Variants of a minibinder against the DisA DAC domain

The target was the DAC domain of DNA integrity scanning protein DisA from Corynebacterium efficiens.

Target sequence: VHTMRDTLQRLAPGTPLRDGLDRIVRGHTGALIVLGDEENVTSICDGGFEFDVTFAATRLRELCKMDGAVVLSSDGERIKRANVQLIPSPSWPTQESGTRHRSAERTALQTGVPVIAVSESQNTITLYVEGKSHILEEP

Starting binder sequence: GKAELLELIAQDLARVGSLVARNNELKERLADPKTGGAGKADARRRIRETLQSIKDTLYEFDALMEMVRAQ

Here is the predicted structure of the unmutated complex.
């Protein structure tokens, strides 16, 4: 079970994942990132490409420039897939207005896996987990 | 030497960026209503080839990084 507290610890400033997110924000390119490759995540992925490469902040930034989502392994050590269309059931509620953030919220609700949406227009990093959302503070 | 390896790594990162941009251009062609059926099929093929090239380049990046770490 993924909690907001545990996930926020994984995103603390200084971690490789947080460094990657900060790079994406500075590059104004946006992102949709799933923090786990569990079977219930795989079942809602359409298309995309299996990369299965070691995680690095610069790699995350580059791959997130493609449409769709990037899926990380559950331990965060690998970038498993990119260019993935997430197709969560529209029956899951969302209060978000943008397509990216709506998909992120629904995916997190449906799968229980944390999902991050980075807004290029608002320069925000939003984490969805445990039925909650949280905008990360700037470092 | 290490300097040469670091230069090759920088080239691989730049190549990934270029391939991602090409992938995005091809996806725009698929979305363009003026693109005919043969053009769409060509774009889909080139997208798969581009994604595979990104993957191959990232694996080369990994190999070069391991060589740097071995020093």
């Amino acid at each position: 079970v993924h909690t907001m507290r545990d996930t926020l610890q994984r995103l603390a400033p200084g971690t490789p994942l947080r460094d990657g997110l900060d790079r994406i924000v500075r590059g104004h390119t946006g992102a949709l990132i799933v923090l786990g490759d569990e079977e219930n995540v795989t079942s809602i992925c359409d298309g995309g490409f299996e990369f299965d490469v070691t995680f690095a902040a610069t790699r995350l930034r580059e791959l997130c420039k493609m449409d769709g989502a990037v899926v990380l392994s559950s331990d965060g050590e690998r970038i498993k897939r990119a260019n993935v269309q997430l197709i969560p059931s529209p029956s899951w509620p969302t209060q978000e207005s943008g397509t990216r953030h709506r998909s992120a919220e629904r995916t997190a609700l449906q799968t229980g896996v944390p999902v991050i949406a980075v807004s290029e227009s608002q320069n925000t990093i939003t984490l969805y987990v445990e039925g909650k959302s949280h905008i990360l503070e700037e470092p | 030497g290490k300097a040469e390896l670091l230069e090759l790594i920088a080239q691989d990162l730049a190549r990934v960026g270029s391939l991602v941009a090409r992938n995005n251009e091809l996806k725009e062609r698929l979305a363009d209503p003026k693109t005919g059926g043969a053009g769409k099929a060509d774009a889909r093929r080139r997208i798969r080839e581009t994604l595979q090239s990104i993957k191959d380049t990232l694996y080369e990046f990994d190999a070069l990084m391991e060589m740097v770490r071995a020093q």

All structures and binding outcomes here were predicted by computer, using a model's score for the interface, and none was measured.

1. The first variant made the replacement G17D in the starting binder, which served as the template. G17, in helix 1, only grazed target E62. The replacement was expected to hurt binding severely and was not kept. The model could not place the variant reliably on the target. An aspartate here probably brought negative charge up against E62, and it may also have needed room that glycine did not.

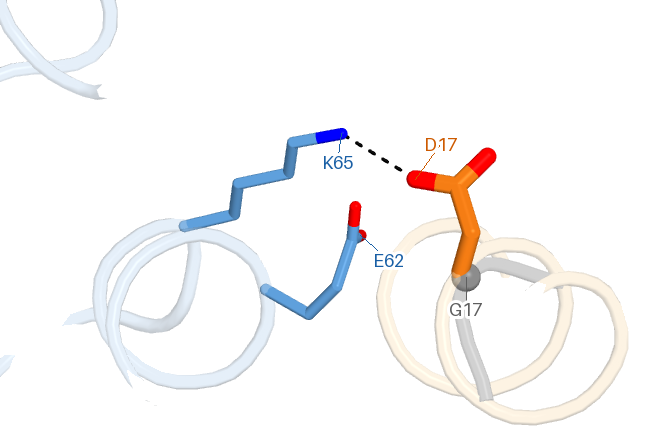
G17D near target E62 and K65, with the old side chain in gray, the new one in orange and target residues in blue. Each close-up shows one of several predicted models, with close polar atoms joined by dashes; only those that persist from model to model count as bonds in the text.

2. K27L changed a helix 1 lysine that made marginal contact with target N83. By the score, this variant was far inferior to the template, and K27 stayed. No dependable bound structure emerged, so the leucine's contacts could not be read. A purely nonpolar side chain may have been a poor neighbor for the amide of N83, to which it could offer no hydrogen bond.

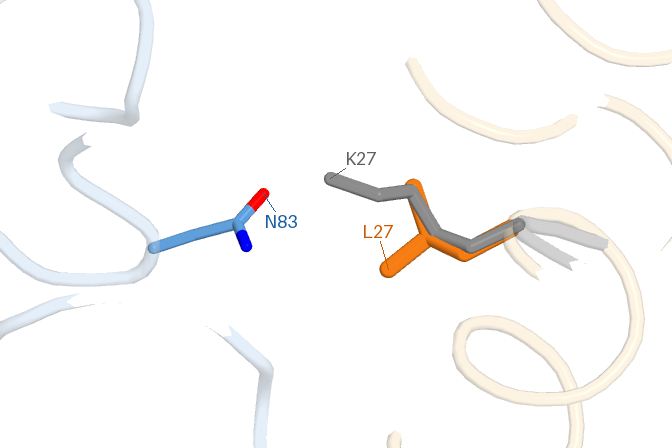
K27L superimposed on the template's pose, with target N83.

3. D62W put tryptophan in place of a helix 2 aspartate that formed a salt bridge with target R59. Predicted binding suffered badly, and the template was retained. The variant's position on the target was left uncertain. Tryptophan removed the charge that paired with the arginine and added a large ring, and either change could have caused the loss.

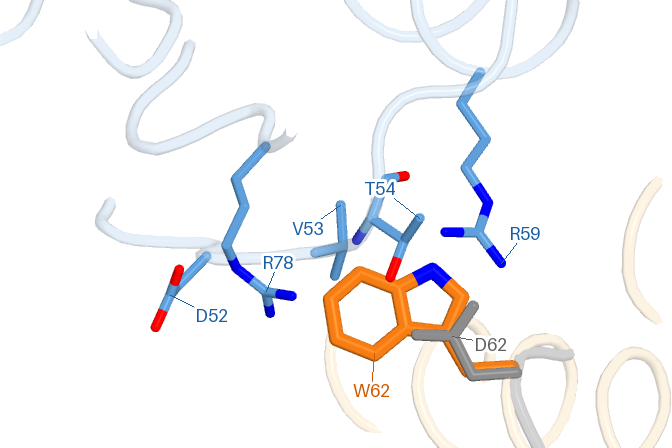
D62W overlaid on the template's pose, with target D52, V53, T54, R59 and R78.

4. V20A shortened a helix 1 valine that rested against target K65 and M66. The variant was inferior by the score and was set aside. Alanine only brushed target E62, K65 and M66. Elsewhere in the binder, L13 gained contact with target E62, I54 shifted from target F51 to F49 and M66, and L51 and Q52 lost target M66 and F49, respectively. Valine's two methyl groups likely filled space against the nonpolar parts of K65 and M66 that alanine left open.

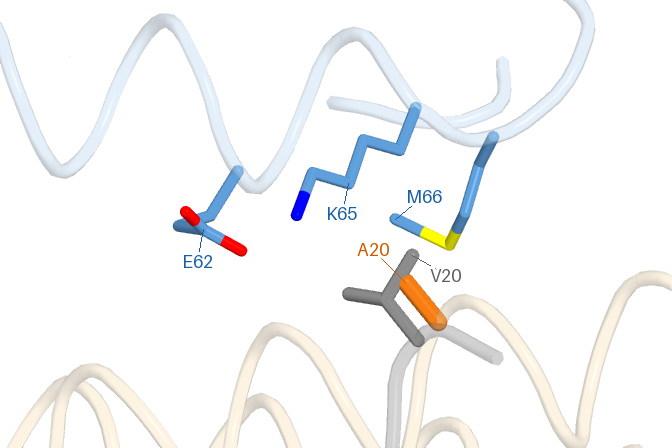
V20A with target E62, K65 and M66.

5. K27Q exchanged the lysine at the edge of target N83 for glutamine. This replacement was expected to help, and the variant became the template. Q27 still made only faint contact with N83. In helix 2, binder L58 and Y59 gained packing against target F51, I54 moved from F51 to target F49, and binder L51 and Q52 lost target M66 and F49, respectively. A neutral amide may have suited N83 better than a charged amine, though the local contacts did not explain the gain.

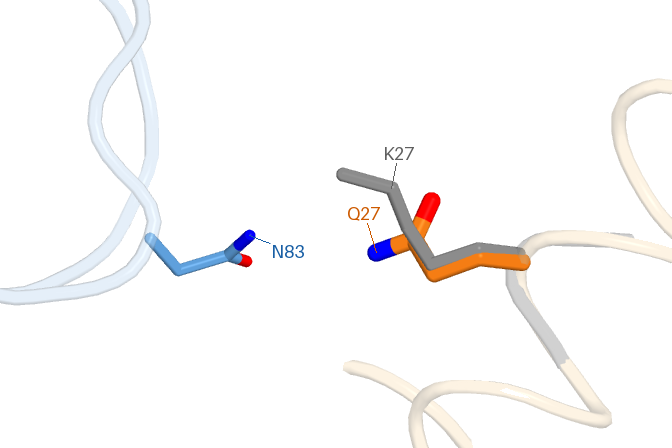
K27Q beside target N83.

6. Q27M replaced that glutamine, which lightly touched target N83, with methionine. The score placed the variant far below the template, so Q27 was kept. M27 had no consistent contact with the target. Methionine is about as long as glutamine but lacks its amide. Together with the leucine result, this suggested that position 27 needed a polar tip.

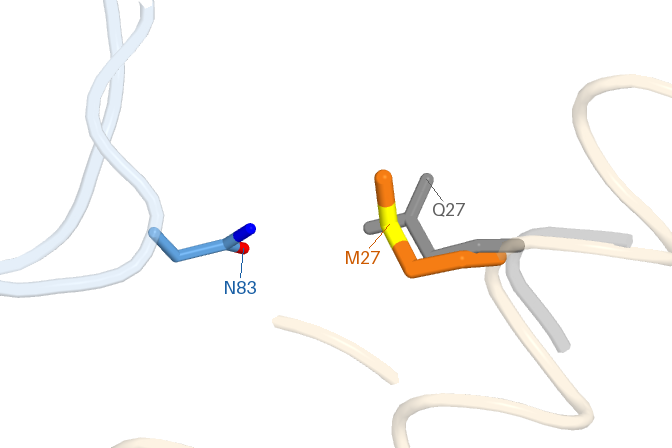
Q27M beside target N83.

7. D62H introduced histidine into helix 2. In the current template, D62 lay against target V53, hydrogen bonded to both the backbone and side chain of T54, and formed salt bridges with R59 and R78. The replacement was expected to hurt greatly and was dropped. The model found no convincing way to dock the variant. A mostly neutral ring presumably could not stand in for a carboxylate held by two arginines.

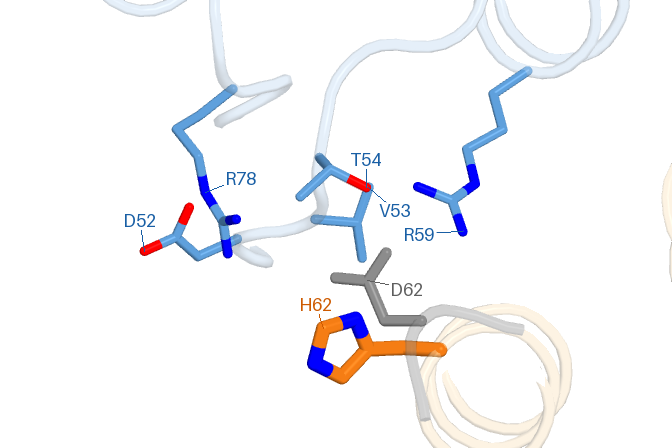
D62H among target D52, V53, T54, R59 and R78.

8. D62E lengthened by one methylene the acid that engaged target V53, T54, R59 and R78. The variant was inferior by the score, and D62 remained. Glutamate preserved the salt bridges, the hydrogen bonds and the V53 contact, and added packing against T54, so lost contacts did not account for the result. The longer chain may have been strained in a site that fitted aspartate. Keeping the charge was probably why it cost less than histidine or tryptophan.

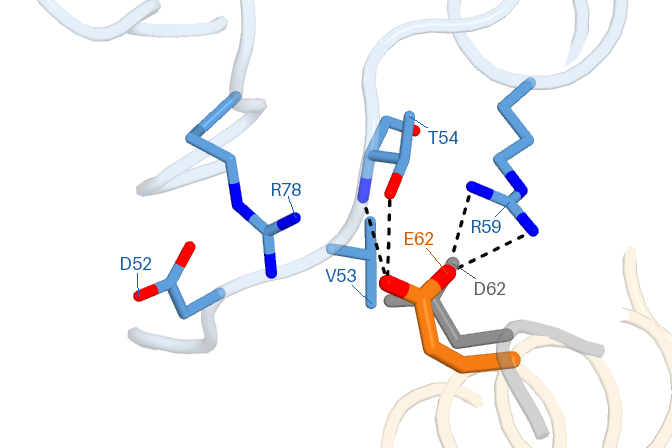
D62E among target D52, V53, T54, R59 and R78.

9. V20H placed histidine where the binder's valine met target K65 and M66. It was expected to do heavy damage to binding, and the template did not change. No trustworthy complex was obtained. The ring, larger and more polar than valine, was likely hard to accommodate where helix 1 ran close to the target.

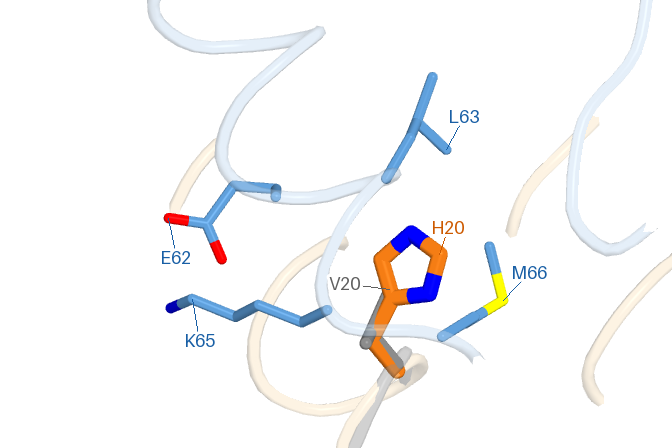
V20H superimposed on the template's pose, with target E62, L63, K65 and M66.

10. N24L replaced a helix 1 asparagine that hydrogen bonded to the backbone of target K65. This variant proved far inferior by the score and was discarded. Its binding mode could not be established. Leucine is close to asparagine in size, but its side chain cannot form hydrogen bonds. That pointed to the bond with the target backbone as a likely anchor for helix 1.

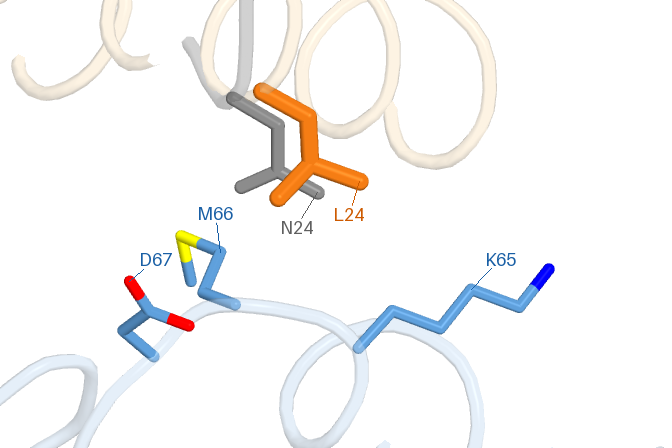
N24L with target K65, M66 and D67.

11. V20K substituted lysine for the valine seated against target K65 and M66. Binding was predicted to be hurt sharply, and V20 was retained. The model did not settle on a credible arrangement of the two chains. A long, positive side chain may have been both crowded and repelled by K65. With alanine and histidine also inferior, the site appeared to prefer a nonpolar residue of about valine's size.

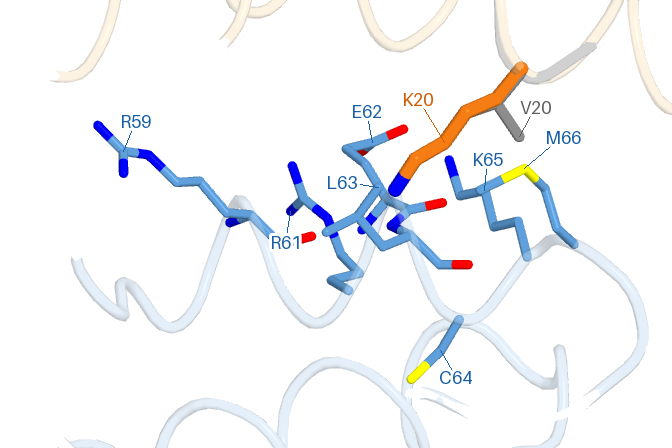
V20K overlaid on the template's pose, with target R59, R61, E62, L63, C64, K65 and M66.

12. K55N changed a helix 2 lysine that lay along target F49 and hydrogen bonded to the backbone of E50. By the score the variant was much inferior, and it was not carried forward. It gave no reliable bound structure. Asparagine was probably too short to cover F49 as lysine's chain had, and it gave up a positive charge near the acidic target residues E50 and D52.

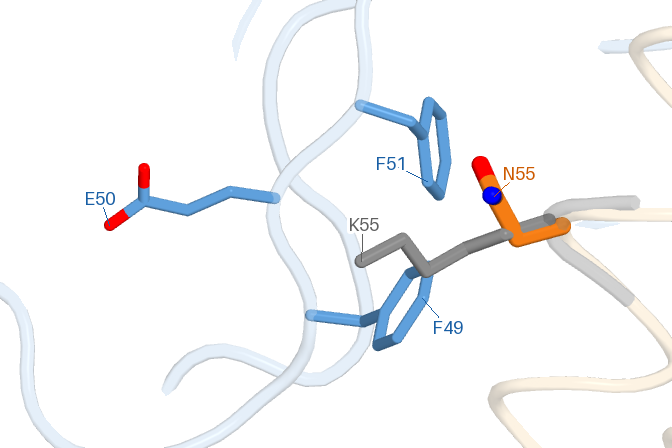
K55N with target F49, E50 and F51.

13. Y59I replaced a helix 2 tyrosine that contacted target F51 and V53 and hydrogen bonded to the backbone of D52. The replacement was expected to hurt, so Y59 stayed. Isoleucine only skimmed V53, and binder I54, L58 and D62 lost packing with target F49, F51 and V53, respectively. Binder V16 reached target E62, L51 reached target M66, and Q27 hydrogen bonded to target N83, but these gains did not compensate. Tyrosine's ring and hydroxyl seemed to hold helix 2 against this target loop.

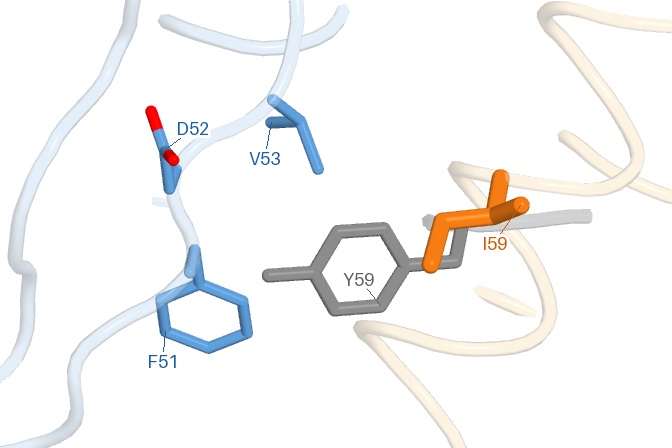
Y59I with target F51, D52 and V53.

14. K55L put leucine in place of the lysine that touched target F49 and the backbone of E50. The variant was far inferior by the score, leaving the template as it was. L55 sat against target F51 and kept neither of the earlier contacts. Nonpolar contact alone was apparently not enough here, and lysine's reach, its charge or both seemed to matter.

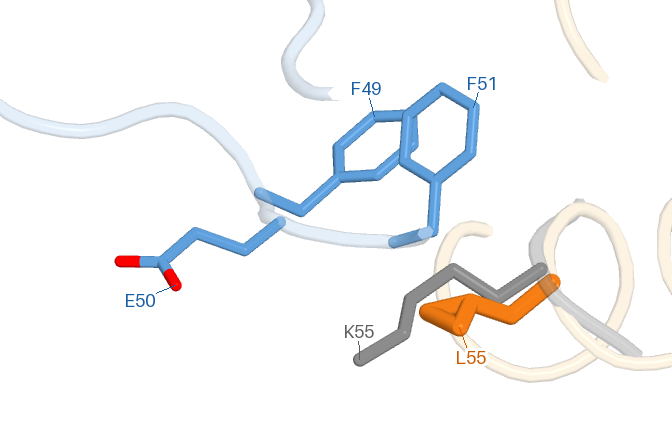
K55L with target F49, E50 and F51.

15. L51E introduced glutamate at a helix 2 position where leucine leaned on target F49. It was expected to hurt binding a great deal and was rejected. E51 still contacted F49, while binder L58 gained target V53 and lost target L63. These small shifts did not explain so large a drop. A negative charge may have been costly when partly shielded from water beside the phenylalanine ring.

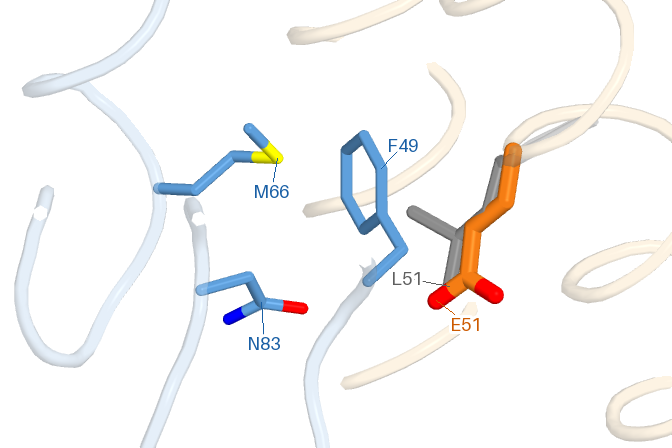
L51E with target F49, M66 and N83.

16. L51Q exchanged the same leucine, next to target F49, for glutamine. The variant was superior by the score and became the template, now carrying K27Q+L51Q. Q51 kept the F49 contact, and binder N23 and Q27 both gained hydrogen bonds to target N83. Binder L58 again traded target L63 for V53, and K55 lost its bond to the target E50 backbone, which was therefore apparently dispensable. The neutral amide may have supported a polar network around N83 without the cost of glutamate's charge.

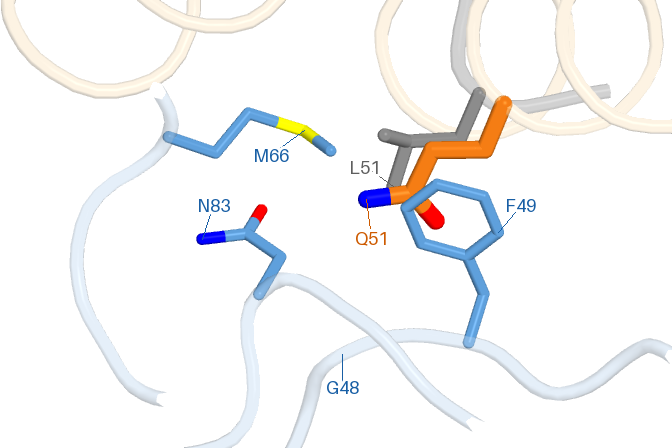
L51Q with target G48, F49, M66 and N83.

17. L13K replaced a helix 1 leucine that rested on target T58. The score was essentially unchanged, and the template kept L13. Lysine made only glancing contact with T58. Binder V20 lost its packing with target K65, and the backbone of binder L58 lost a hydrogen bond to target R59. Position 13 probably lay at the rim of the interface, where a charged tip could point into water.

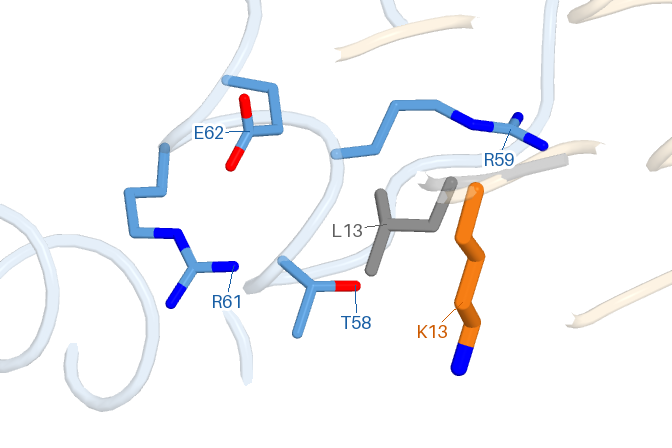
L13K with target T58, R59, R61 and E62.

18. K55W substituted tryptophan for the lysine, which in this template lay across target F49 and F51. The replacement was expected to hurt severely and was not adopted. The variant could not be positioned with any certainty. Despite the two aromatic neighbors, the rigid indole may not have fitted where a flexible chain did. Like asparagine and leucine, it also removed the positive charge.

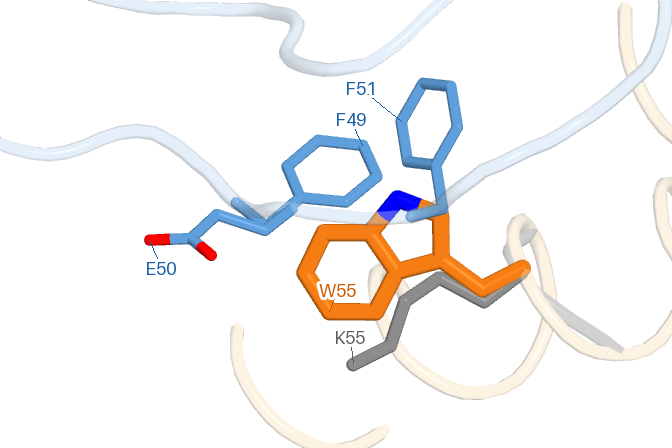
K55W superimposed on the template's pose, with target F49, E50 and F51.

19. F61M changed a helix 2 phenylalanine that lay against target R59. This was expected to help, and the variant was taken as the template. M61 kept the contact with R59, while binder L58 regained packing with target L63 and lost its backbone hydrogen bond to R59. Flexible methionine may have followed the arginine's shape more easily than a ring, letting L58 settle toward L63.

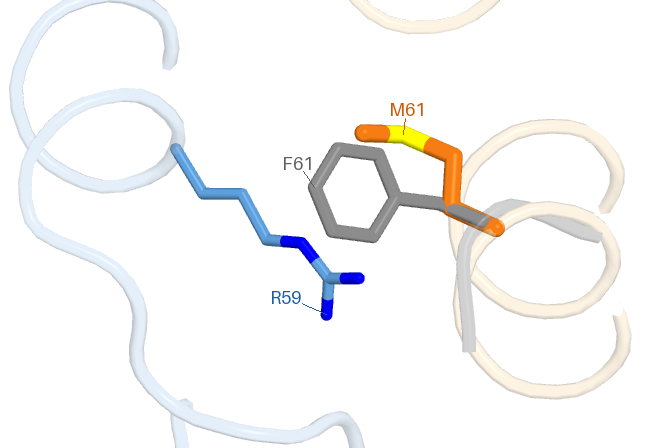
F61M beside target R59.

The best design overall carried K27Q+L51Q+F61M. It was far superior to the starting binder by the score, and its interface was predicted with confidence.

Final binder sequence: GKAELLELIAQDLARVGSLVARNNELQERLADPKTGGAGKADARRRIRETQQSIKDTLYEMDALMEMVRAQ

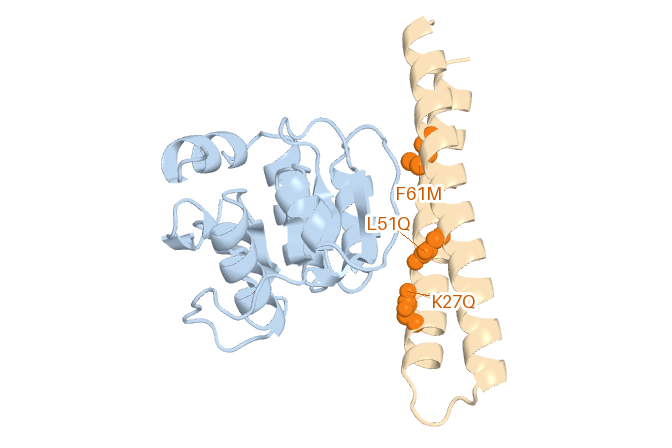
The final complex, with the target in pale blue, the binder in pale orange and the side chains from K27Q+L51Q+F61M as orange spheres.

On binder helix 2, the predictions favored a short acid at position 62, where aspartate paired with target R59 and R78 and hydrogen bonded to T54. Even glutamate was inferior there. The target's nonpolar F49, F51 and V53 were covered by binder I54, K55, L58 and Y59, although I54 and L58 were never varied. Position 55 favored long, flexible, positive lysine, and position 59 favored tyrosine, which also bonded to the backbone of target D52. At position 61, methionine was preferred to phenylalanine against target R59.

On helix 1, the predictions favored glycine over aspartate at 17, a compact nonpolar valine at 20 against target K65 and M66, and asparagine at 24 for its bond to the K65 backbone. Position 13 accepted leucine or lysine. Target N83 was best served by neutral amides from both helices, with binder N23, Q27 and Q51 all hydrogen bonding to it in the final model.

The predictions argued against acids at binder positions 17 and 51, nonpolar side chains at 24 and 27, and bulky rings at 20, 55 and 62. They also disfavored shrinking or charging V20, giving up the tyrosine at 59, and removing the charge of K55 or D62.